Client: The target is an anti-sigma factor antagonist from Micromonosporaceae, or possibly one domain of it: MQLLIRQTESGTQVRFTLEGEIDLATVGDVRDAVIATLARSRPRSVVLDLALVTFIDSTGIGELVACHKAATVSGAELVLESLSPFVRRQIWATGLLGLFGLPTDSPLGDPDGVR

The starting minibinder, 68 residues long, is: SFDYGGRYFMLYVLRRYAEEGGSYKPAINALENMRRVLLEEREKEPSPEVDDLIKKVEEMIEEFKAKQ

A model of the two together, with the target as the first chain:
Amino acid sequence: MQLLIRQTESGTQVRFTLEGEIDLATVGDVRDAVIATLARSRPRSVVLDLALVTFIDSTGIGELVACHKAATVSGAELVLESLSPFVRRQIWATGLLGLFGLPTDSPLGDPDGVR
Amino acid sequence: SFDYGGRYFMLYVLRRYAEEGGSYKPAINALENMRRVLLEEREKEPSPEVDDLIKKVEEMIEEFKAKQ
Repeated sequence: MQLLIRQTESGTQVRFTLEGEIDLATVGDVRDAVIATLARSRPRSVVLDLALVTFIDSTGIGELVACHKAATVSGAELVLESLSPFVRRQIWATGLLGLFGLPTDSPLGDPDGVR
Repeated sequence: SFDYGGRYFMLYVLRRYAEEGGSYKPAINALENMRRVLLEEREKEPSPEVDDLIKKVEEMIEEFKAKQ
């Protein structure tokens, strides 16, 4: 499957809009885009917009963790936005929502802790 | 069915994250969240496999807190 990656910048924030599937076949593209941006722009914030991401597996999640670490080493905060219910449940099941600054008390993302 | 392979891979990911950066607190937080999820899954469908994962997660939390 293909993954489309678009990049926009606003101040010290860089936003990557991802469309498609994040898995073994596509994770390298995400990593390469994030690393290149960290080296060139030295942003303070990196946002991965997942609104159009339809699938993620454990390999994809592991690479997002690696991207988060790379951002942290570079002095930036990496966050995930606009997770579909499926993608959010996959990341919630791994315990990693909090690493990315997301509420951790529900697979549905309600801030009030609805179960 | 429950996919344990992905969960064991995430334990490896979190160990590498903590050890390469020396930053255990975010890894401990993730492990505690994973423990909460696994306990909920065990309530729905008990199994020796989910028990083993919980045990490994708890052991890793204790190890990381000692290194913190």

Where is the site?

Consultant: It is mostly helical, spanning target Asp57 to Val73 and Gln90 to Leu99. Every structure and effect here comes from computational prediction, not measurement.

Client: Say we change binder arginine 7 to tyrosine and tyrosine 17 to histidine. Gain, loss, or no real change in binding?

Consultant: A large predicted loss. Arg7 originally hydrogen-bonds to target Ala93's backbone, and Tyr17 rests against target Val65, Lys69 and Leu99. The variant cannot be placed reliably, so its contacts are unknown.

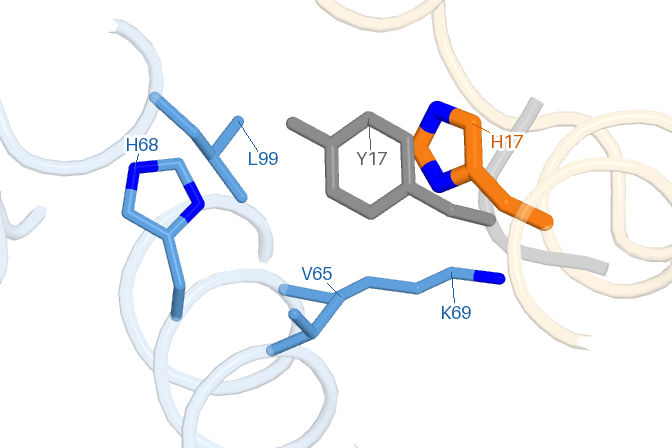
Tyrosine 17 (gray) to histidine (orange), overlaid on the earlier pose, with target Val65, Lys69 and Leu99 in blue. Each close-up shows one of several predicted models, with close polar atoms joined by dashes; a bond that most other predictions lack is treated as absent in the text.

Client: Does changing asparagine 33 to leucine and glutamate 40 to phenylalanine hurt binding?

Consultant: Yes, badly, in the prediction. Asn33 lies against target Gly95 and Glu40 grazes target Trp92; with both hydrophobic, no clear binding mode emerges.

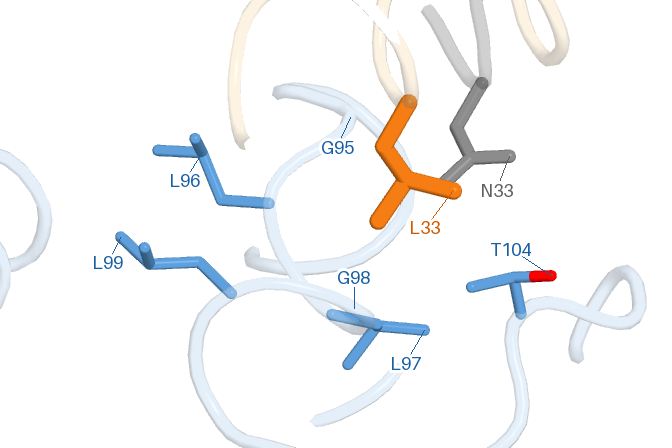
Asparagine 33 to leucine, near target Gly95 and Leu96.

Client: Arginine 7 to methionine and methionine 10 to lysine: keep or toss?

Consultant: Toss; predicted binding worsens sharply, leaving placement uncertain. Met10 nestles against target Ser58, Ile61 and Thr94, where burying a charge could be costly.

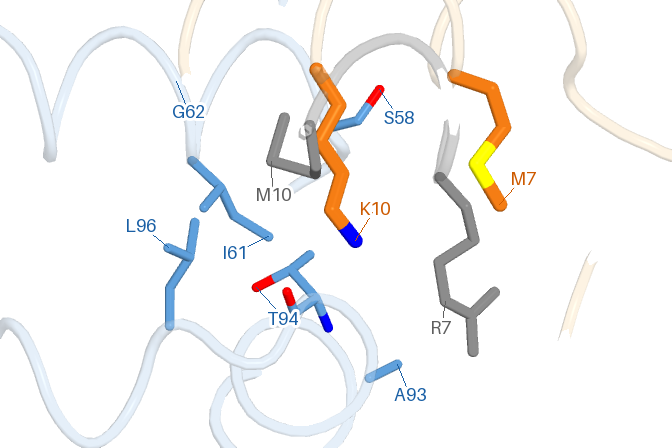
Methionine 10 to lysine and arginine 7 to methionine, near target Ile61 and Ala93.

Client: Is the variant with tyrosine 17 to aspartate and valine 37 to tryptophan a weaker or stronger partner?

Consultant: Much weaker, as modelled, with no dependable fit. Tyr17's ring is gone, and tryptophan may crowd target Trp92 and Ala93, where Val37 sits.

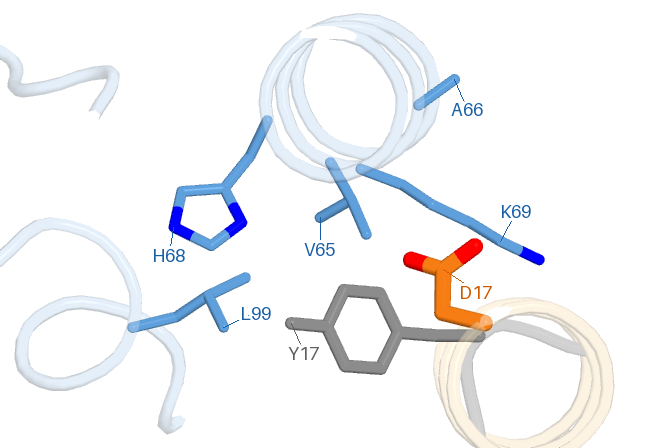
Tyrosine 17 to aspartate, overlaid on the earlier pose near target Val65 and Lys69.

Client: Is glutamate 40 to serine worth pursuing?

Consultant: Yes, it is predicted to bind better and becomes the current lead. Unlike Glu40, Ser40 makes no lasting contact. Target Lys69 trades its salt bridge with binder Glu20 for backbone hydrogen bonds involving binder Tyr17 and Glu20, so the benefit may be indirect.

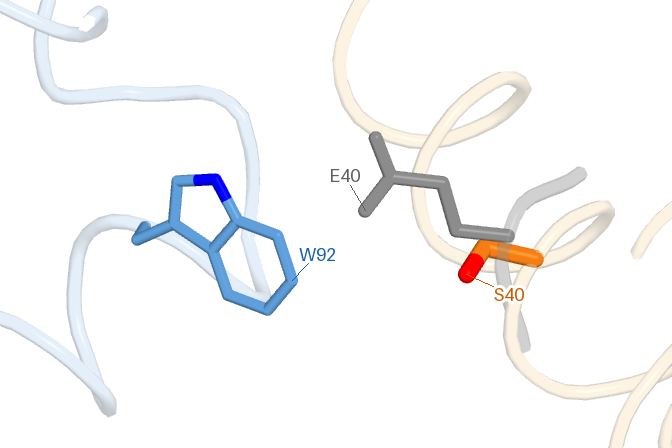
Glutamate 40 to serine, near target Trp92.

Client: Say we change phenylalanine 2 to histidine, valine 13 to leucine, tyrosine 17 to valine and alanine 30 to serine. Gain or loss?

Consultant: A large computed loss, with no settled placement. In the lead, Phe2 reaches from a loop across target Ser58, Ile61, Gln90, Ala93 and Thr94. Replacing it alongside Tyr17 plausibly sacrifices too much packing.

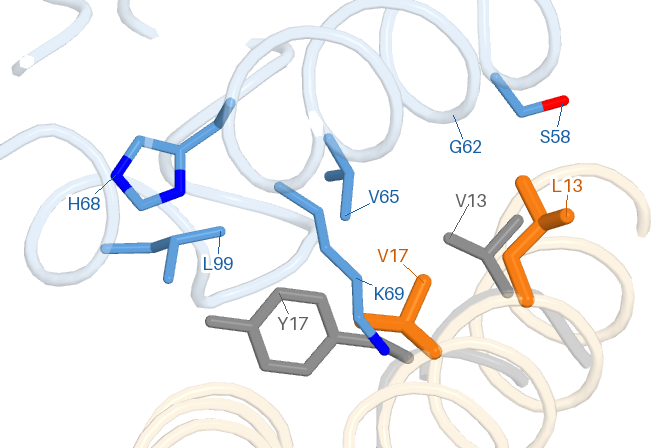
Tyrosine 17 to valine and valine 13 to leucine, overlaid on the earlier pose near target Gly62, Val65 and Lys69.

Client: Do serine 1 to glutamate, phenylalanine 2 to glutamine, glycine 21 to glutamate and methionine 34 to threonine hurt?

Consultant: Yes, predicted binding falls steeply and docking is uncertain. Ser1 and Gly21 only brush the target, so losing Phe2's ring or Met34's contact with target Thr94 seems the likelier cause.

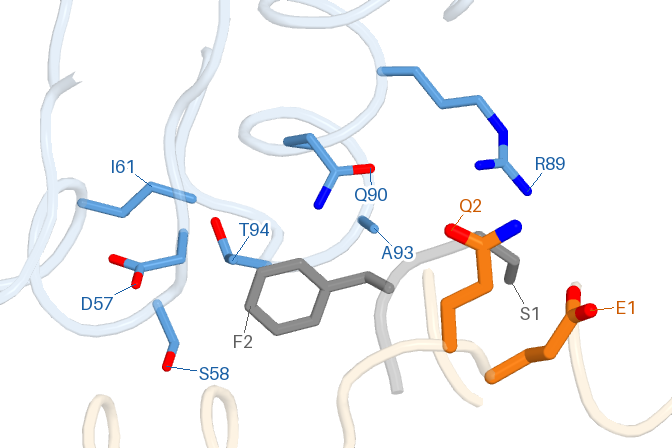
Phenylalanine 2 to glutamine and serine 1 to glutamate, near target Ile61, Arg89 and Gln90.

Client: Valine 13 to glutamine and alanine 30 to serine: keep or toss?

Consultant: Toss; modelled binding is far worse. Val13 meets target Gly62 and Val65, while Ala30 skims target Thr94 to Leu96. Both become polar, and no trustworthy arrangement shows which matters.

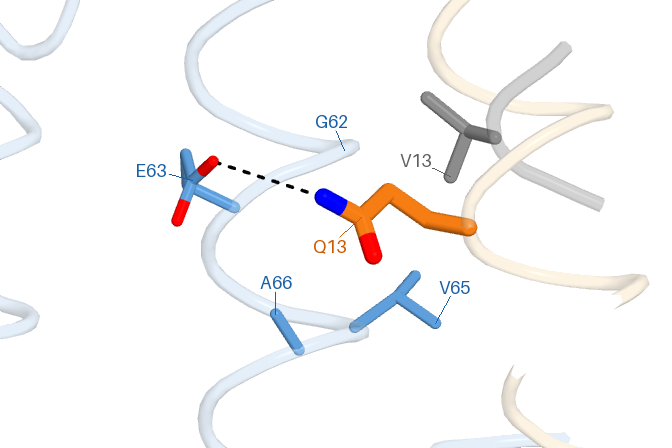
Valine 13 to glutamine, near target Gly62 and Val65.

Client: Weaker or stronger with arginine 7 to glutamine, valine 13 to leucine, methionine 34 to arginine and valine 37 to isoleucine?

Consultant: Far weaker, by prediction, and the binder's position is unresolved. Four contacting residues change together; putting a charge where Met34 meets target Thr94 is one suspect.

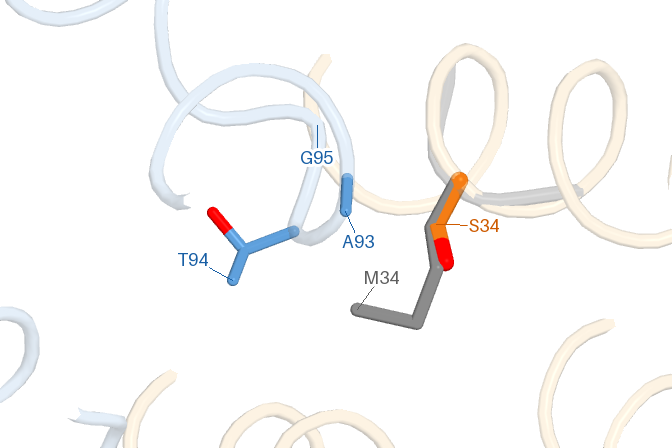
Methionine 34 to serine, overlaid on the earlier pose near target Thr94.

Client: Is methionine 34 to serine worth pursuing?

Consultant: No, it is expected to bind far worse, with no convincing fit. This lone substitution suggests that position 34 needs hydrophobic bulk against target Thr94.

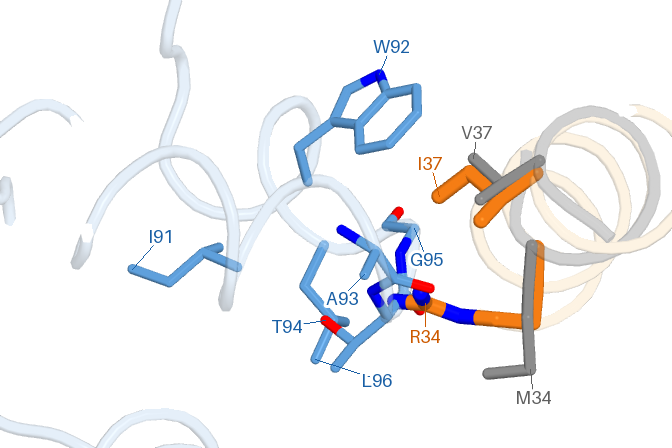
Methionine 34 to arginine and valine 37 to isoleucine, overlaid on the earlier pose near target Trp92 and Thr94.

Client: Say we change aspartate 3 to serine and valine 13 to glutamine. Gain or loss?

Consultant: A large predicted loss, without a reliable complex. Asp3 has no consistent contact, so disturbed packing at target Gly62 and Val65 may be responsible.

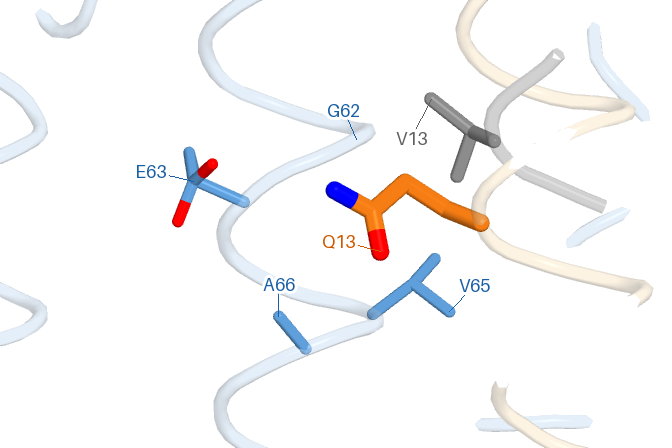
Valine 13 to glutamine, near target Gly62, Val65 and Ala66.

Client: Do phenylalanine 2 to threonine, arginine 16 to lysine, glutamate 20 to glutamine and valine 37 to methionine hurt?

Consultant: Yes, computed binding suffers greatly, and the new contacts are unclear. Threonine probably cannot cover Phe2's broad patch, though any of the four could contribute.

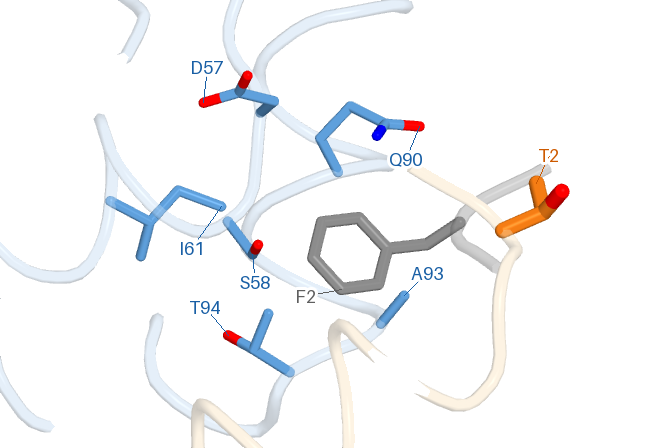
Phenylalanine 2 to threonine, near target Ser58, Ile61 and Gln90.

Client: Methionine 10 to isoleucine and valine 13 to glutamine: keep or toss?

Consultant: Keep; predicted binding improves greatly, making this the current lead. Ile10 retains target Ser58, Ile61, Thr94 and Leu96, and Gln13 retains Gly62 and Val65. Binder Phe9 shifts from target Ser58 to Gly62 and Glu63, binder Leu14 gains Leu96, and the backbone bonds to Lys69 disappear. Since Gln13 also appears in losing variants, branched Ile10 may seat the helix in a way that accommodates it.

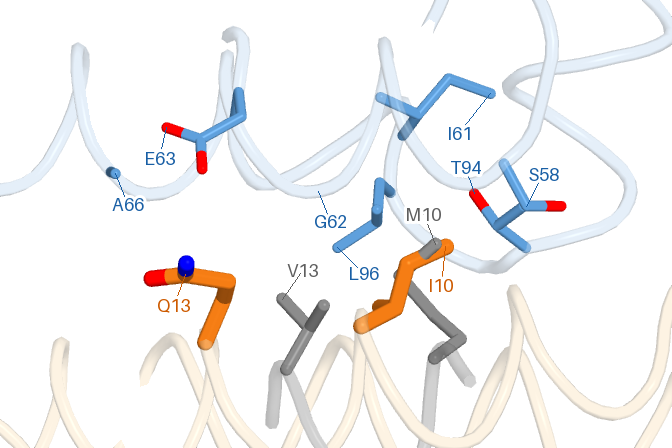
Methionine 10 to isoleucine and valine 13 to glutamine, near target Ile61, Gly62 and Thr94.

Client: Weaker or stronger with aspartate 3 to glutamate, tyrosine 17 to histidine, glycine 21 to methionine and asparagine 33 to lysine?

Consultant: Much weaker, as predicted, with no clear docking. Tyr17 now lies against target His68, Lys69 and Leu99, which the smaller histidine may cover poorly, though its effect is not isolated.

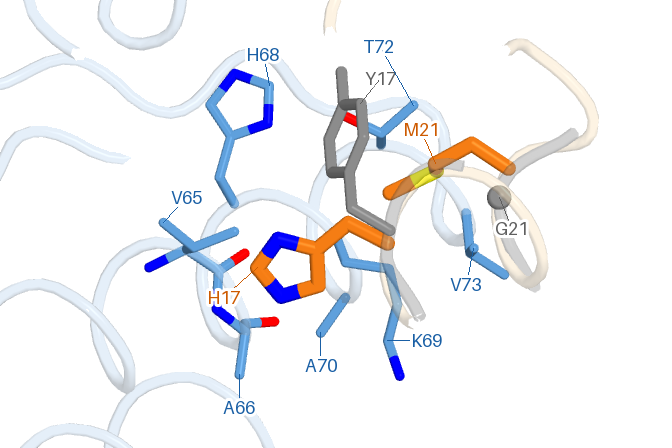
Tyrosine 17 to histidine and glycine 21 to methionine, overlaid on the earlier pose near target His68, Lys69 and Val73.

Client: Is alanine 30 to serine worth pursuing alone?

Consultant: No, modelled binding is worse. Light contact shifts from target Thr94, Gly95 and Leu96 to Gly95, Leu96 and Leu99. A hydroxyl without a partner may be unfavorable beside those leucines.

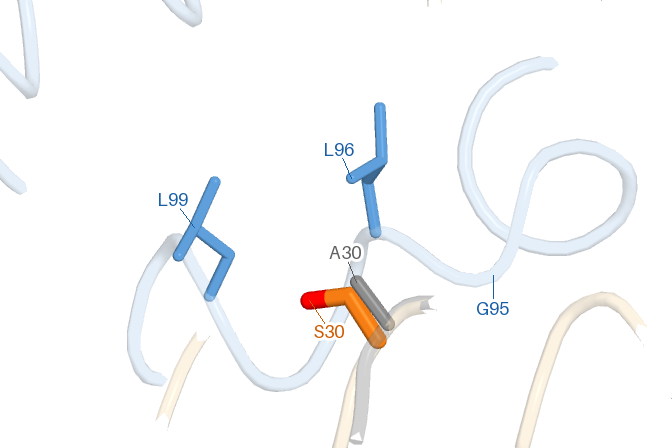
Alanine 30 to serine, near target Gly95, Leu96 and Leu99.

Client: Say we combine aspartate 3 to serine, alanine 30 to serine, methionine 34 to phenylalanine and glutamate 49 to glutamine. Gain or loss?

Consultant: A predicted gain, and all four join the current lead. Phe34 keeps Met34's contact with target Thr94, and Ser30 now hydrogen-bonds to target Gly95's backbone. Binder Phe2 gains packing against target Ser58, Ile61 and Gln90, while binder Ile10 and Leu14 lose Leu96. Ser3 and Gln49 hold no stable contact, so positions 30 and 34 seem the likelier contributors.

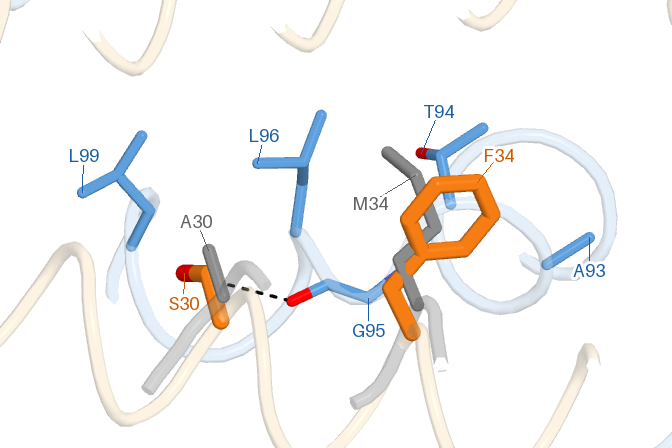
Alanine 30 to serine and methionine 34 to phenylalanine, near target Thr94 and Gly95.

Client: Do arginine 7 to leucine and proline 26 to leucine hurt?

Consultant: No, they help predicted binding, and both stay. Arg7 has no steady contact in the lead, whereas Leu7 grazes target Ser58 and Thr94. Leu26, like the proline, just brushes target Leu99, and binder Ser30 loses its hydrogen bond. These contacts don't explain the gain; leucine might stabilize the second helix.

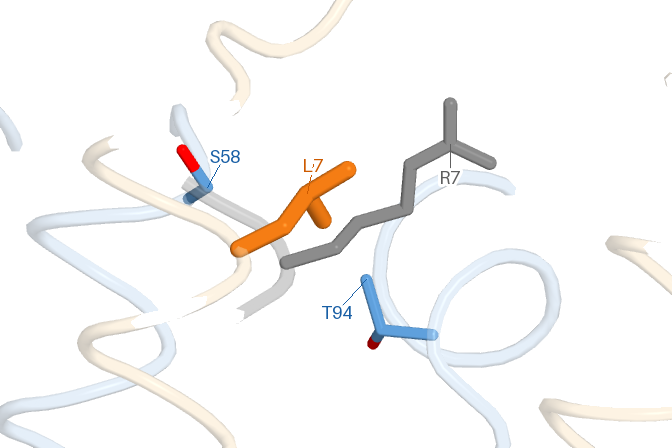
Arginine 7 to leucine, near target Ser58 and Thr94.

Client: Which design is best overall?

Consultant: That variant, with a confidently modelled interface and far better predicted binding than the start: SFSYGGLYFILYQLRRYAEEGGSYKLAINSLENFRRVLLSEREKEPSPQVDDLIKKVEEMIEEFKAKQ

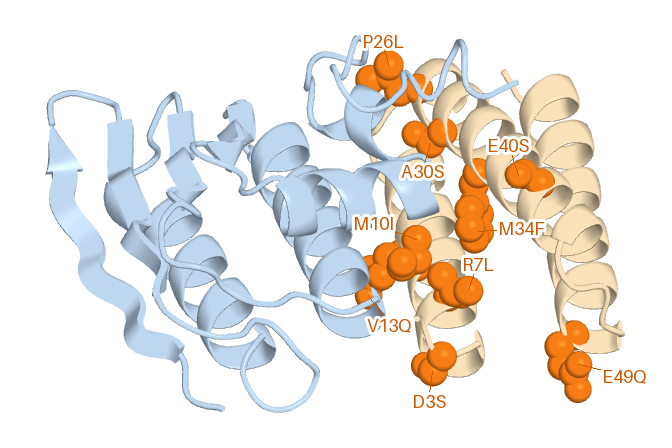
The final complex, with the target pale blue, the binder pale orange and side chains that differ from the start as orange spheres.

Client: What does this target want from a binder?

Consultant: The predictions favor mainly hydrophobic packing. Binder Phe2 spreads an aromatic ring over target Ile61, Gln90 and Thr94, with branched Ile10 sharing Ile61 and Thr94. Binder Phe9 and Gln13 cover target Gly62, though glutamine succeeds only alongside Ile10. Binder Tyr17 supplies a large ring against target His68, Lys69 and Leu99, and acidic Glu20 pairs with that lysine. On the binder's second helix, Asn33, a bulky hydrophobe at 34 and compact Val37 cover target Trp92 to Gly95.

They argue against serine at binder position 34 and, less directly because substitutions come in groups, against a charge at 10 or 34 and against replacing Phe2, Tyr17, Asn33 or Val37.